Biochemist: The target is ureidoglycolate hydrolase from Comamonadaceae. Its site is mostly loops, with some strand and helix, and mixes nonpolar patches with acidic residues.

The target sequence is: MPALPTTHWLTVQPLTAESFAPFGQVIECKGHCSFPINGGTCQRYHDLAQPQLRAEGRIGMSLFHAQALPWNLPLQVLERHAYTSQAFVPMGQALPMLVVVAPADVPAYALQPPHVQAFLSDGQQGINLAPGTWHHPLRTLKEGTWLVVDRIAPPGSPVDCEEHDIGNWDLVCAR

The starting nanobody is: DVQLVESGGGLVQPGGSLRLSCAASESLANIYVLAWYRQGPGEQRELVAVISRKGLAYYADSVKGRFTISRDNAKNMVYLLMSNLRPEDTAVYYCNRFLRGPWGQGTQVTVSS

Folding the sequences together gives this model.
Amino acid sequence: MPALPTTHWLTVQPLTAESFAPFGQVIECKGHCSFPINGGTCQRYHDLAQPQLRAEGRIGMSLFHAQALPWNLPLQVLERHAYTSQAFVPMGQALPMLVVVAPADVPAYALQPPHVQAFLSDGQQGINLAPGTWHHPLRTLKEGTWLVVDRIAPPGSPVDCEEHDIGNWDLVCAR
Amino acid sequence: DVQLVESGGGLVQPGGSLRLSCAASESLANIYVLAWYRQGPGEQRELVAVISRKGLAYYADSVKGRFTISRDNAKNMVYLLMSNLRPEDTAVYYCNRFLRGPWGQGTQVTVSS
Repeated sequence: MPALPTTHWLTVQPLTAESFAPFGQVIECKGHCSFPINGGTCQRYHDLAQPQLRAEGRIGMSLFHAQALPWNLPLQVLERHAYTSQAFVPMGQALPMLVVVAPADVPAYALQPPHVQAFLSDGQQGINLAPGTWHHPLRTLKEGTWLVVDRIAPPGSPVDCEEHDIGNWDLVCAR
Repeated sequence: DVQLVESGGGLVQPGGSLRLSCAASESLANIYVLAWYRQGPGEQRELVAVISRKGLAYYADSVKGRFTISRDNAKNMVYLLMSNLRPEDTAVYYCNRFLRGPWGQGTQVTVSS
């Protein structure tokens, strides 16, 4: 008998506001009400995501230029930020993103593979991760630039990043 | 805190070969995914190659077919065999856990005639 497979396969769902709701908001026009502004030449999709700040500092906007990573590369780490939401919005082109998350209420020592969910954006969607949500670092399927909105801490502040190594799970997103 | 020390860099002519080595301070059996990165003059650090504990490898398009990543868990070593080197491969090369820091000093590779 050949050796049994040891890879854990993670099912990938479409990214939708309903399915992503435990982890944050999806930033998109599709499926949302809008109203006309500017004399009717513009539709406003109001208040799709709410940045949060839970410690001293301010909300800032940054750019992340990210290399593409393939589907078959095993997941290595989950991280989370207790004092901030974190938004990721594609800029300049469609950028499909593999969003891998786990619930904020699970402490690192209790994380198990069944806690992890994966979503695939359509390339137009952004997300706003709720504070404390476990997530894999930005995993874009196409090289590009992302607008990132999160807390800018005062100088000298403790680092707001908890990491948990999951490399030994051999966890891979199924295509 | 895992320490990874790179070595094996040097000056090589275009078309030449080098093998970079990376010695780990801890057993590699406990480090599931390892990577080589590089940073050229005035450039951002970029991922070059990744290897899982089971030997599954990924390569950046710019090096695919020319570079081979390997690991020897018994010797706590990670290697990058670089073949058919080009001037654009000139960089400081770093070994680390995939998606993790902090960074060591790296090892300089210079490809020129």

How are designs compared?

Structural biologist: Each trial makes swaps in the template, the best design so far. Structures and binding outcomes alike are computed predictions, not measurements. Numbering is sequential along each chain, not by an antibody scheme, and residues are the binder's unless assigned to the target.

Biochemist: What does Y58R+R100K do?

Structural biologist: It scores far below the template. Tyr58 in CDR2 rests on target Pro70, and Arg100 in CDR3 forms salt bridges with target Glu163 and Asp165. The variant cannot be placed reliably, and neither swap can be blamed alone.

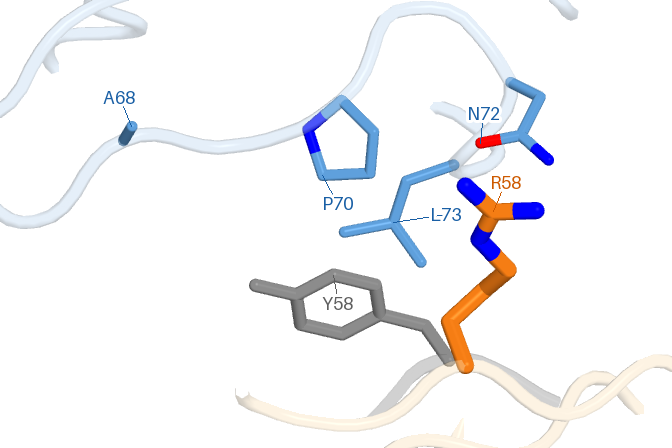
Y58R, overlaid on the earlier pose near target Pro70, with the old side chain gray, the new orange and target residues blue. These views use one predicted model apiece and draw its polar contacts as dashes; a bond that most other predictions lack is treated as absent in the text.

Biochemist: And R100E?

Structural biologist: It is predicted to diminish binding sharply, leaving no dependable pose. Glutamate probably repels the acidic pair that arginine attracts.

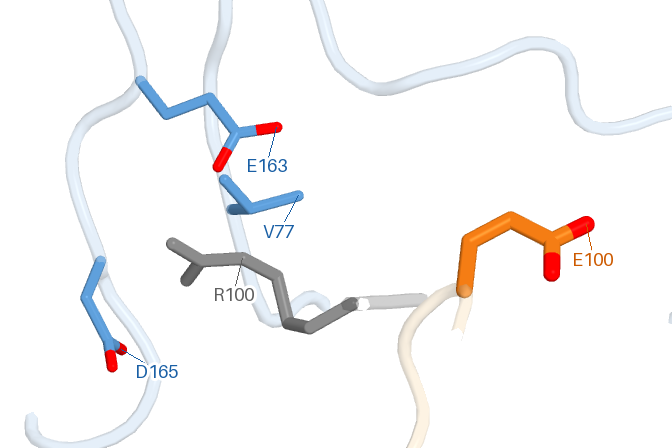
R100E beside target Glu163 and Asp165.

Biochemist: How about K54R+F98M?

Structural biologist: It scores about level. Arg54 preserves lysine's salt bridge to target Asp170. Met98 keeps phenylalanine's contacts with target Leu69 and Leu73, though not Gln76. The template stays.

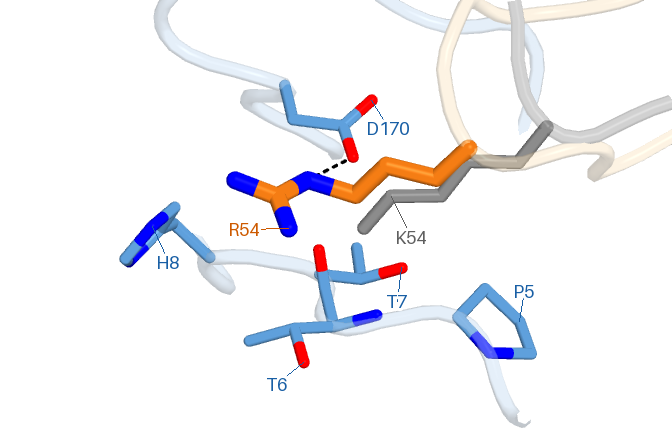
K54R near target Thr7 and Asp170.

Biochemist: What about V33L+L99P?

Structural biologist: The modelled interaction hardly changes. Val33 in CDR1 touches target Gln76, and leucine adds target Leu73 and Pro74. Position 99 moves from target Val77 to Gln76. Extra contact brings no evident gain.

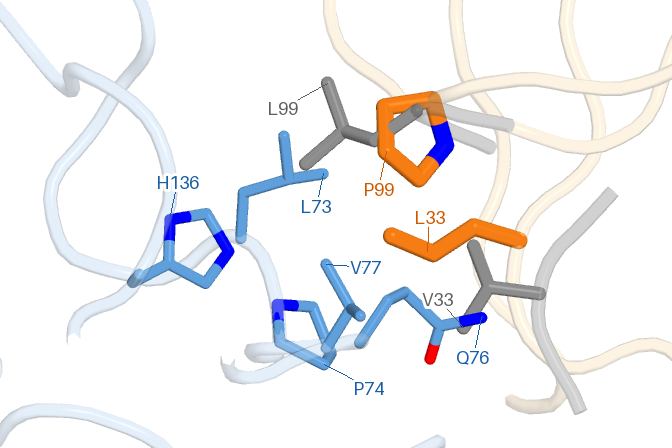
V33L+L99P with target Leu73, Pro74, Gln76 and Val77.

Biochemist: And L56Q?

Structural biologist: It is computed to be neutral. Both side chains merely graze target Asn72, so little seems at stake in this pose.

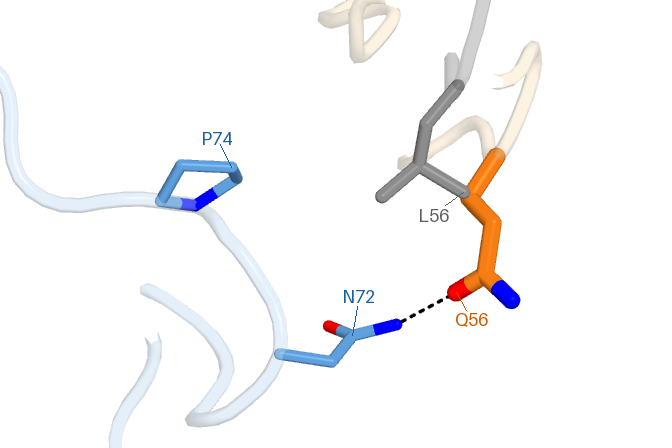
L56Q near target Asn72 and Pro74.

Biochemist: What happens with Y32F+F98W?

Structural biologist: The modelled interaction gets weaker. Tyr32 lies against target Gly167 and Asn168, and Phe98 against target Leu69, Leu73 and Gln76. The variant's placement is uncertain, and either the missing hydroxyl or the larger ring could matter.

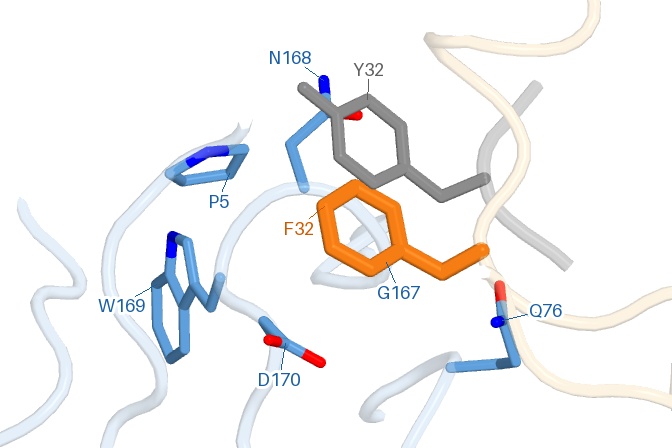
Y32F near target Gly167 and Asn168.

Biochemist: And L99A?

Structural biologist: It scores below the template, with no trustworthy pose. Alanine may be too small to replace leucine's contact with target Val77 or reach another, as proline does.

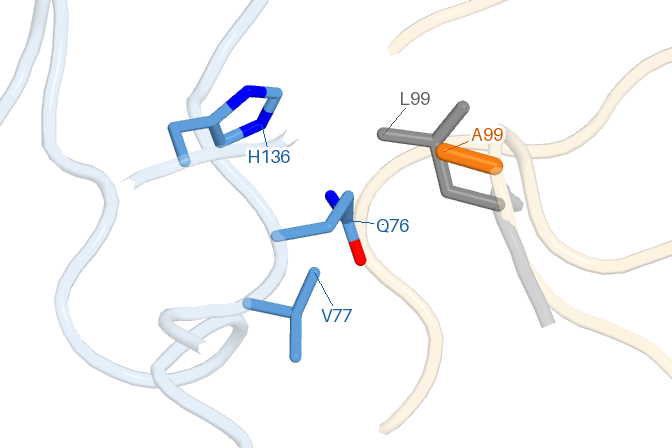
L99A beside target Gln76 and Val77.

Biochemist: What does Y32K give?

Structural biologist: It is computed to be very unfavorable. A flexible, charged chain may poorly replace the ring against target Gly167 and Asn168, though no reliable pose shows how.

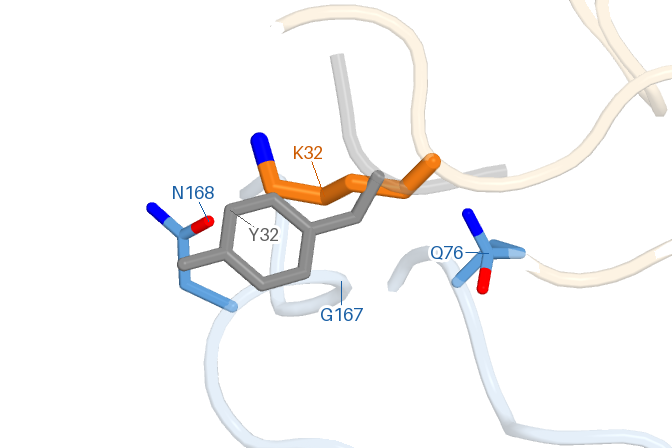
Y32K with target Gln76, Gly167 and Asn168.

Biochemist: How does L56F+Y58W fare?

Structural biologist: Predicted binding is about unchanged. Phe56 meets target Asn72 and Leu73 more fully than leucine does, and Trp58 keeps tyrosine's contact with target Pro70, but Val33 leaves target Gln76. The starting design remains the template.

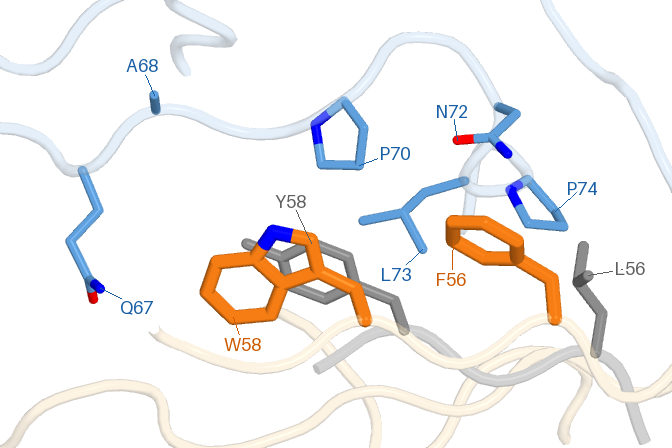
L56F+Y58W with target Pro70, Asn72 and Leu73.

Biochemist: And V33N?

Structural biologist: It is predicted to boost binding and joins the template. Where valine only touches target Gln76, asparagine hydrogen-bonds to it and contacts target Pro74, suggesting an amide suits this partly polar spot. The pose also shifts: Tyr58 moves from target Pro70 to Pro74, and Tyr32 leaves target Gly167 and Asn168.

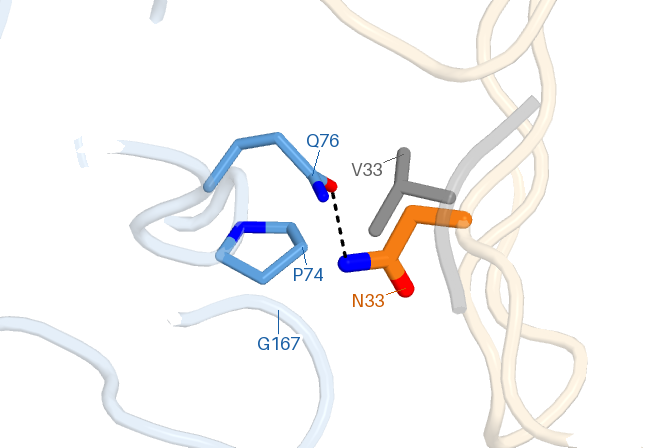
V33N beside target Pro74 and Gln76.

Biochemist: What about N30S+Y58H?

Structural biologist: The modelled interaction gets stronger, and both swaps carry forward. Asn30 has no steady contact, while Ser30 brushes target Pro2 and Leu4. Tyr58 lies along target Asn72 to Pro74; His58 instead hydrogen-bonds to target Gln67 and the Ala68 backbone and rests on target Leu69 and Pro70. The pose shifts again, with Tyr32 bonding to target Asp165, so the gain may be spread out.

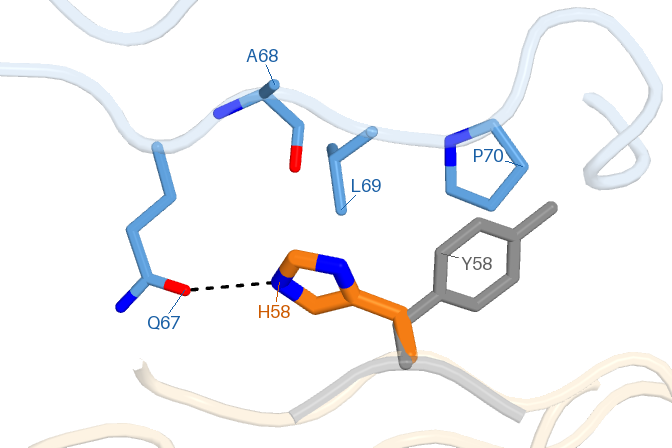
Y58H near target Gln67 to Pro70, with the old binder overlaid on the new pose.

Biochemist: And I31E+R53I?

Structural biologist: The pair scores below the template. Ile31 makes a backbone hydrogen bond with target Gln76 and leans on target Gly167 and Asn168, which Glu31 only skims. Ile53 touches target Pro5 and Asp170 but gives up arginine's salt bridge to the latter. Either loss could contribute.

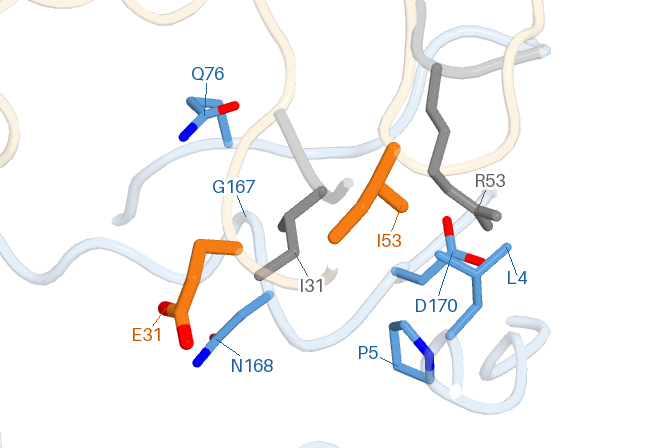
I31E+R53I with target Pro5, Gly167, Asn168 and Asp170.

Biochemist: What does L99W do?

Structural biologist: It scores roughly even and is not kept. Tryptophan retains leucine's contact with target Val77 but not Pro137, so added bulk seems merely tolerated.

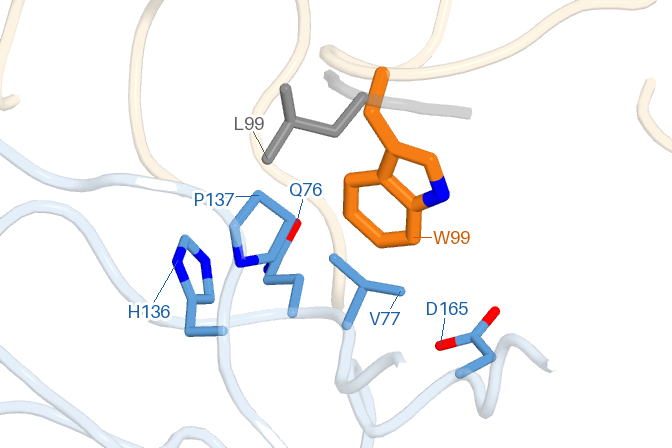
L99W near target Val77 and Pro137.

Biochemist: And Y32F alone?

Structural biologist: It is predicted to diminish binding. The ring still touches target Asp165, but the hydrogen bond goes with the hydroxyl, suggesting that position 32 benefits from a hydrogen-bonding group.

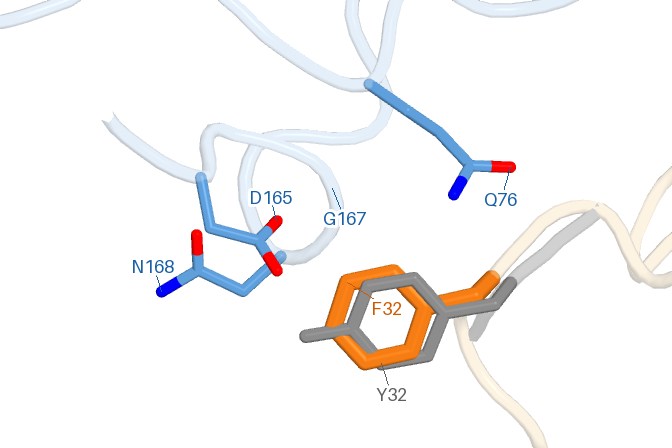
Y32F beside target Asp165 and Gly167.

Biochemist: How about F98H+L99I?

Structural biologist: That trial is computed to be unfavorable. His98 keeps target Leu69 but loses Leu73, while Ile99 keeps target Val77 and trades Pro137 for Gln76. A smaller, polar ring may cover the leucines poorly, though the swaps are not separated.

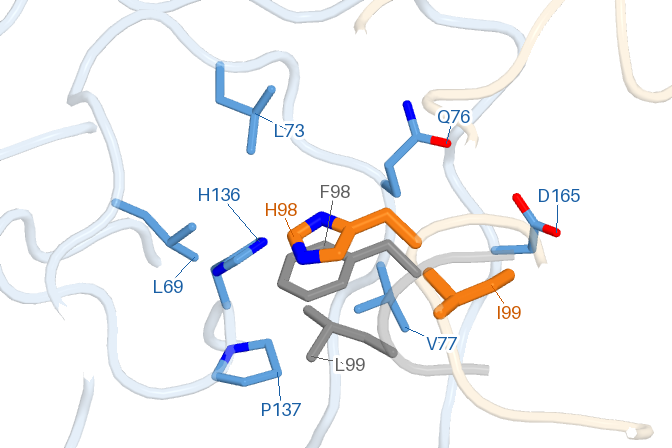
F98H+L99I with target Leu69, Leu73 and Val77.

Biochemist: And S52P?

Structural biologist: The modelled interaction gets much weaker. Both residues touch target Pro74, so that contact doesn't explain it. Proline may strain CDR2 and disturb its neighbors, since Ile31 and Tyr32 lose their hydrogen bonds to the target.

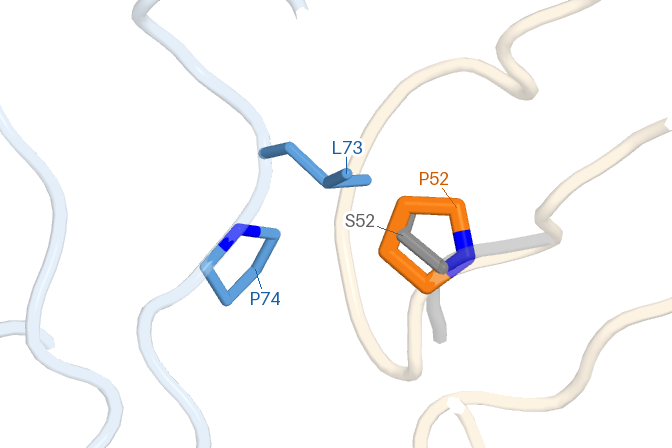
S52P near target Leu73 and Pro74.

Biochemist: What happens with L56Q+F98L?

Structural biologist: It scores far below the template. Leu56 now sits against target Pro70, Asn72 and Leu73, whereas glutamine just grazes Asn72. Leu98 keeps target Leu69 but also loses Leu73. Uncovering that leucine may be the cost, and L56Q's earlier neutrality need not hold in this pose.

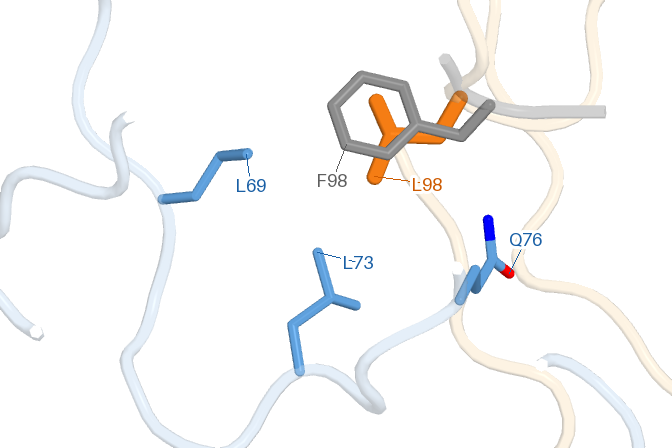
F98L with target Leu69, Leu73 and Gln76.

Biochemist: And Y32N+R53L?

Structural biologist: Together they are predicted to boost binding, and both are kept. Asn32 replaces tyrosine's bond to target Asp165 with hydrogen bonds to target Asp170 and the Gly167 backbone. Leu53 exchanges arginine's salt bridge for nonpolar contact with target Leu4 and Pro5. The swaps may cooperate, with asparagine partnering the aspartate that arginine leaves.

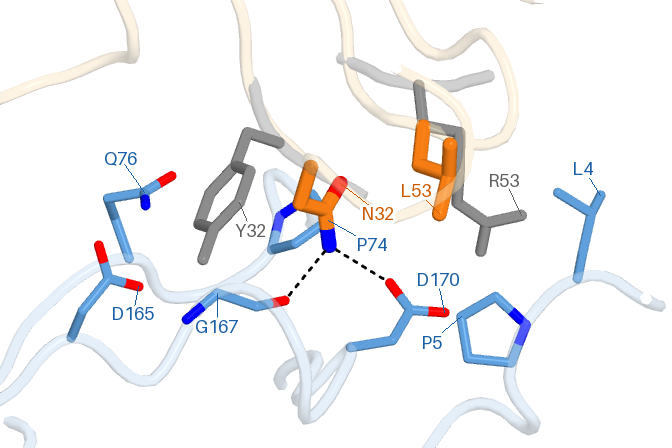
Y32N+R53L with target Leu4, Pro5, Gly167 and Asp170.

Biochemist: Which design is best overall?

Structural biologist: The one carrying N30S+Y32N+V33N+R53L+Y58H, which scores far above the start and has a confidently modelled interface.

Its sequence is: DVQLVESGGGLVQPGGSLRLSCAASESLASINNLAWYRQGPGEQRELVAVISLKGLAHYADSVKGRFTISRDNAKNMVYLLMSNLRPEDTAVYYCNRFLRGPWGQGTQVTVSS

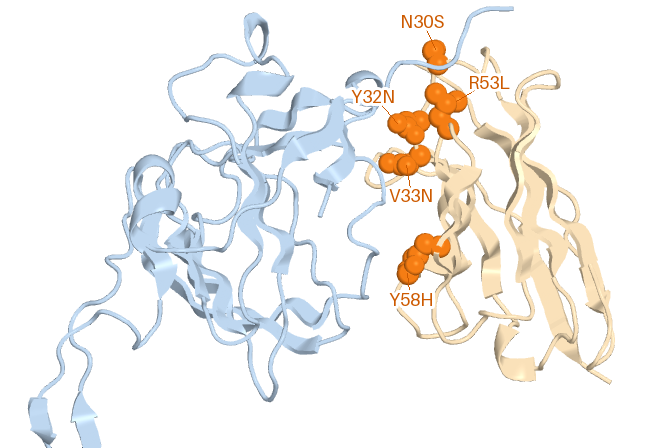
The final complex, with the target pale blue, the binder pale orange and side chains that differ from the start as orange spheres.

Biochemist: So what does this target want from a binder?

Structural biologist: The predictions favor positive charges facing its acids: Arg100 at target Glu163 and Asp165, Arg97 at target Asp165, and Lys54 at target Asp170. They favor nonpolar cover from Val50, Leu56 and Phe98 around target Leu73, Leu99 on target Val77, and Leu53 on target Leu4 and Pro5. They also favor compact hydrogen-bonding side chains: Asn33 at target Gln76, Asn32 at target Gly167 and Asp170, and His58 at the target's Ala68 backbone. Of the retained swaps, only V33N shows its benefit alone.

They disfavor an acid at 100, proline at 52, alanine at 99, and lysine or phenylalanine at 32. Paired swaps also caution, less directly, against tryptophan, histidine or leucine at 98.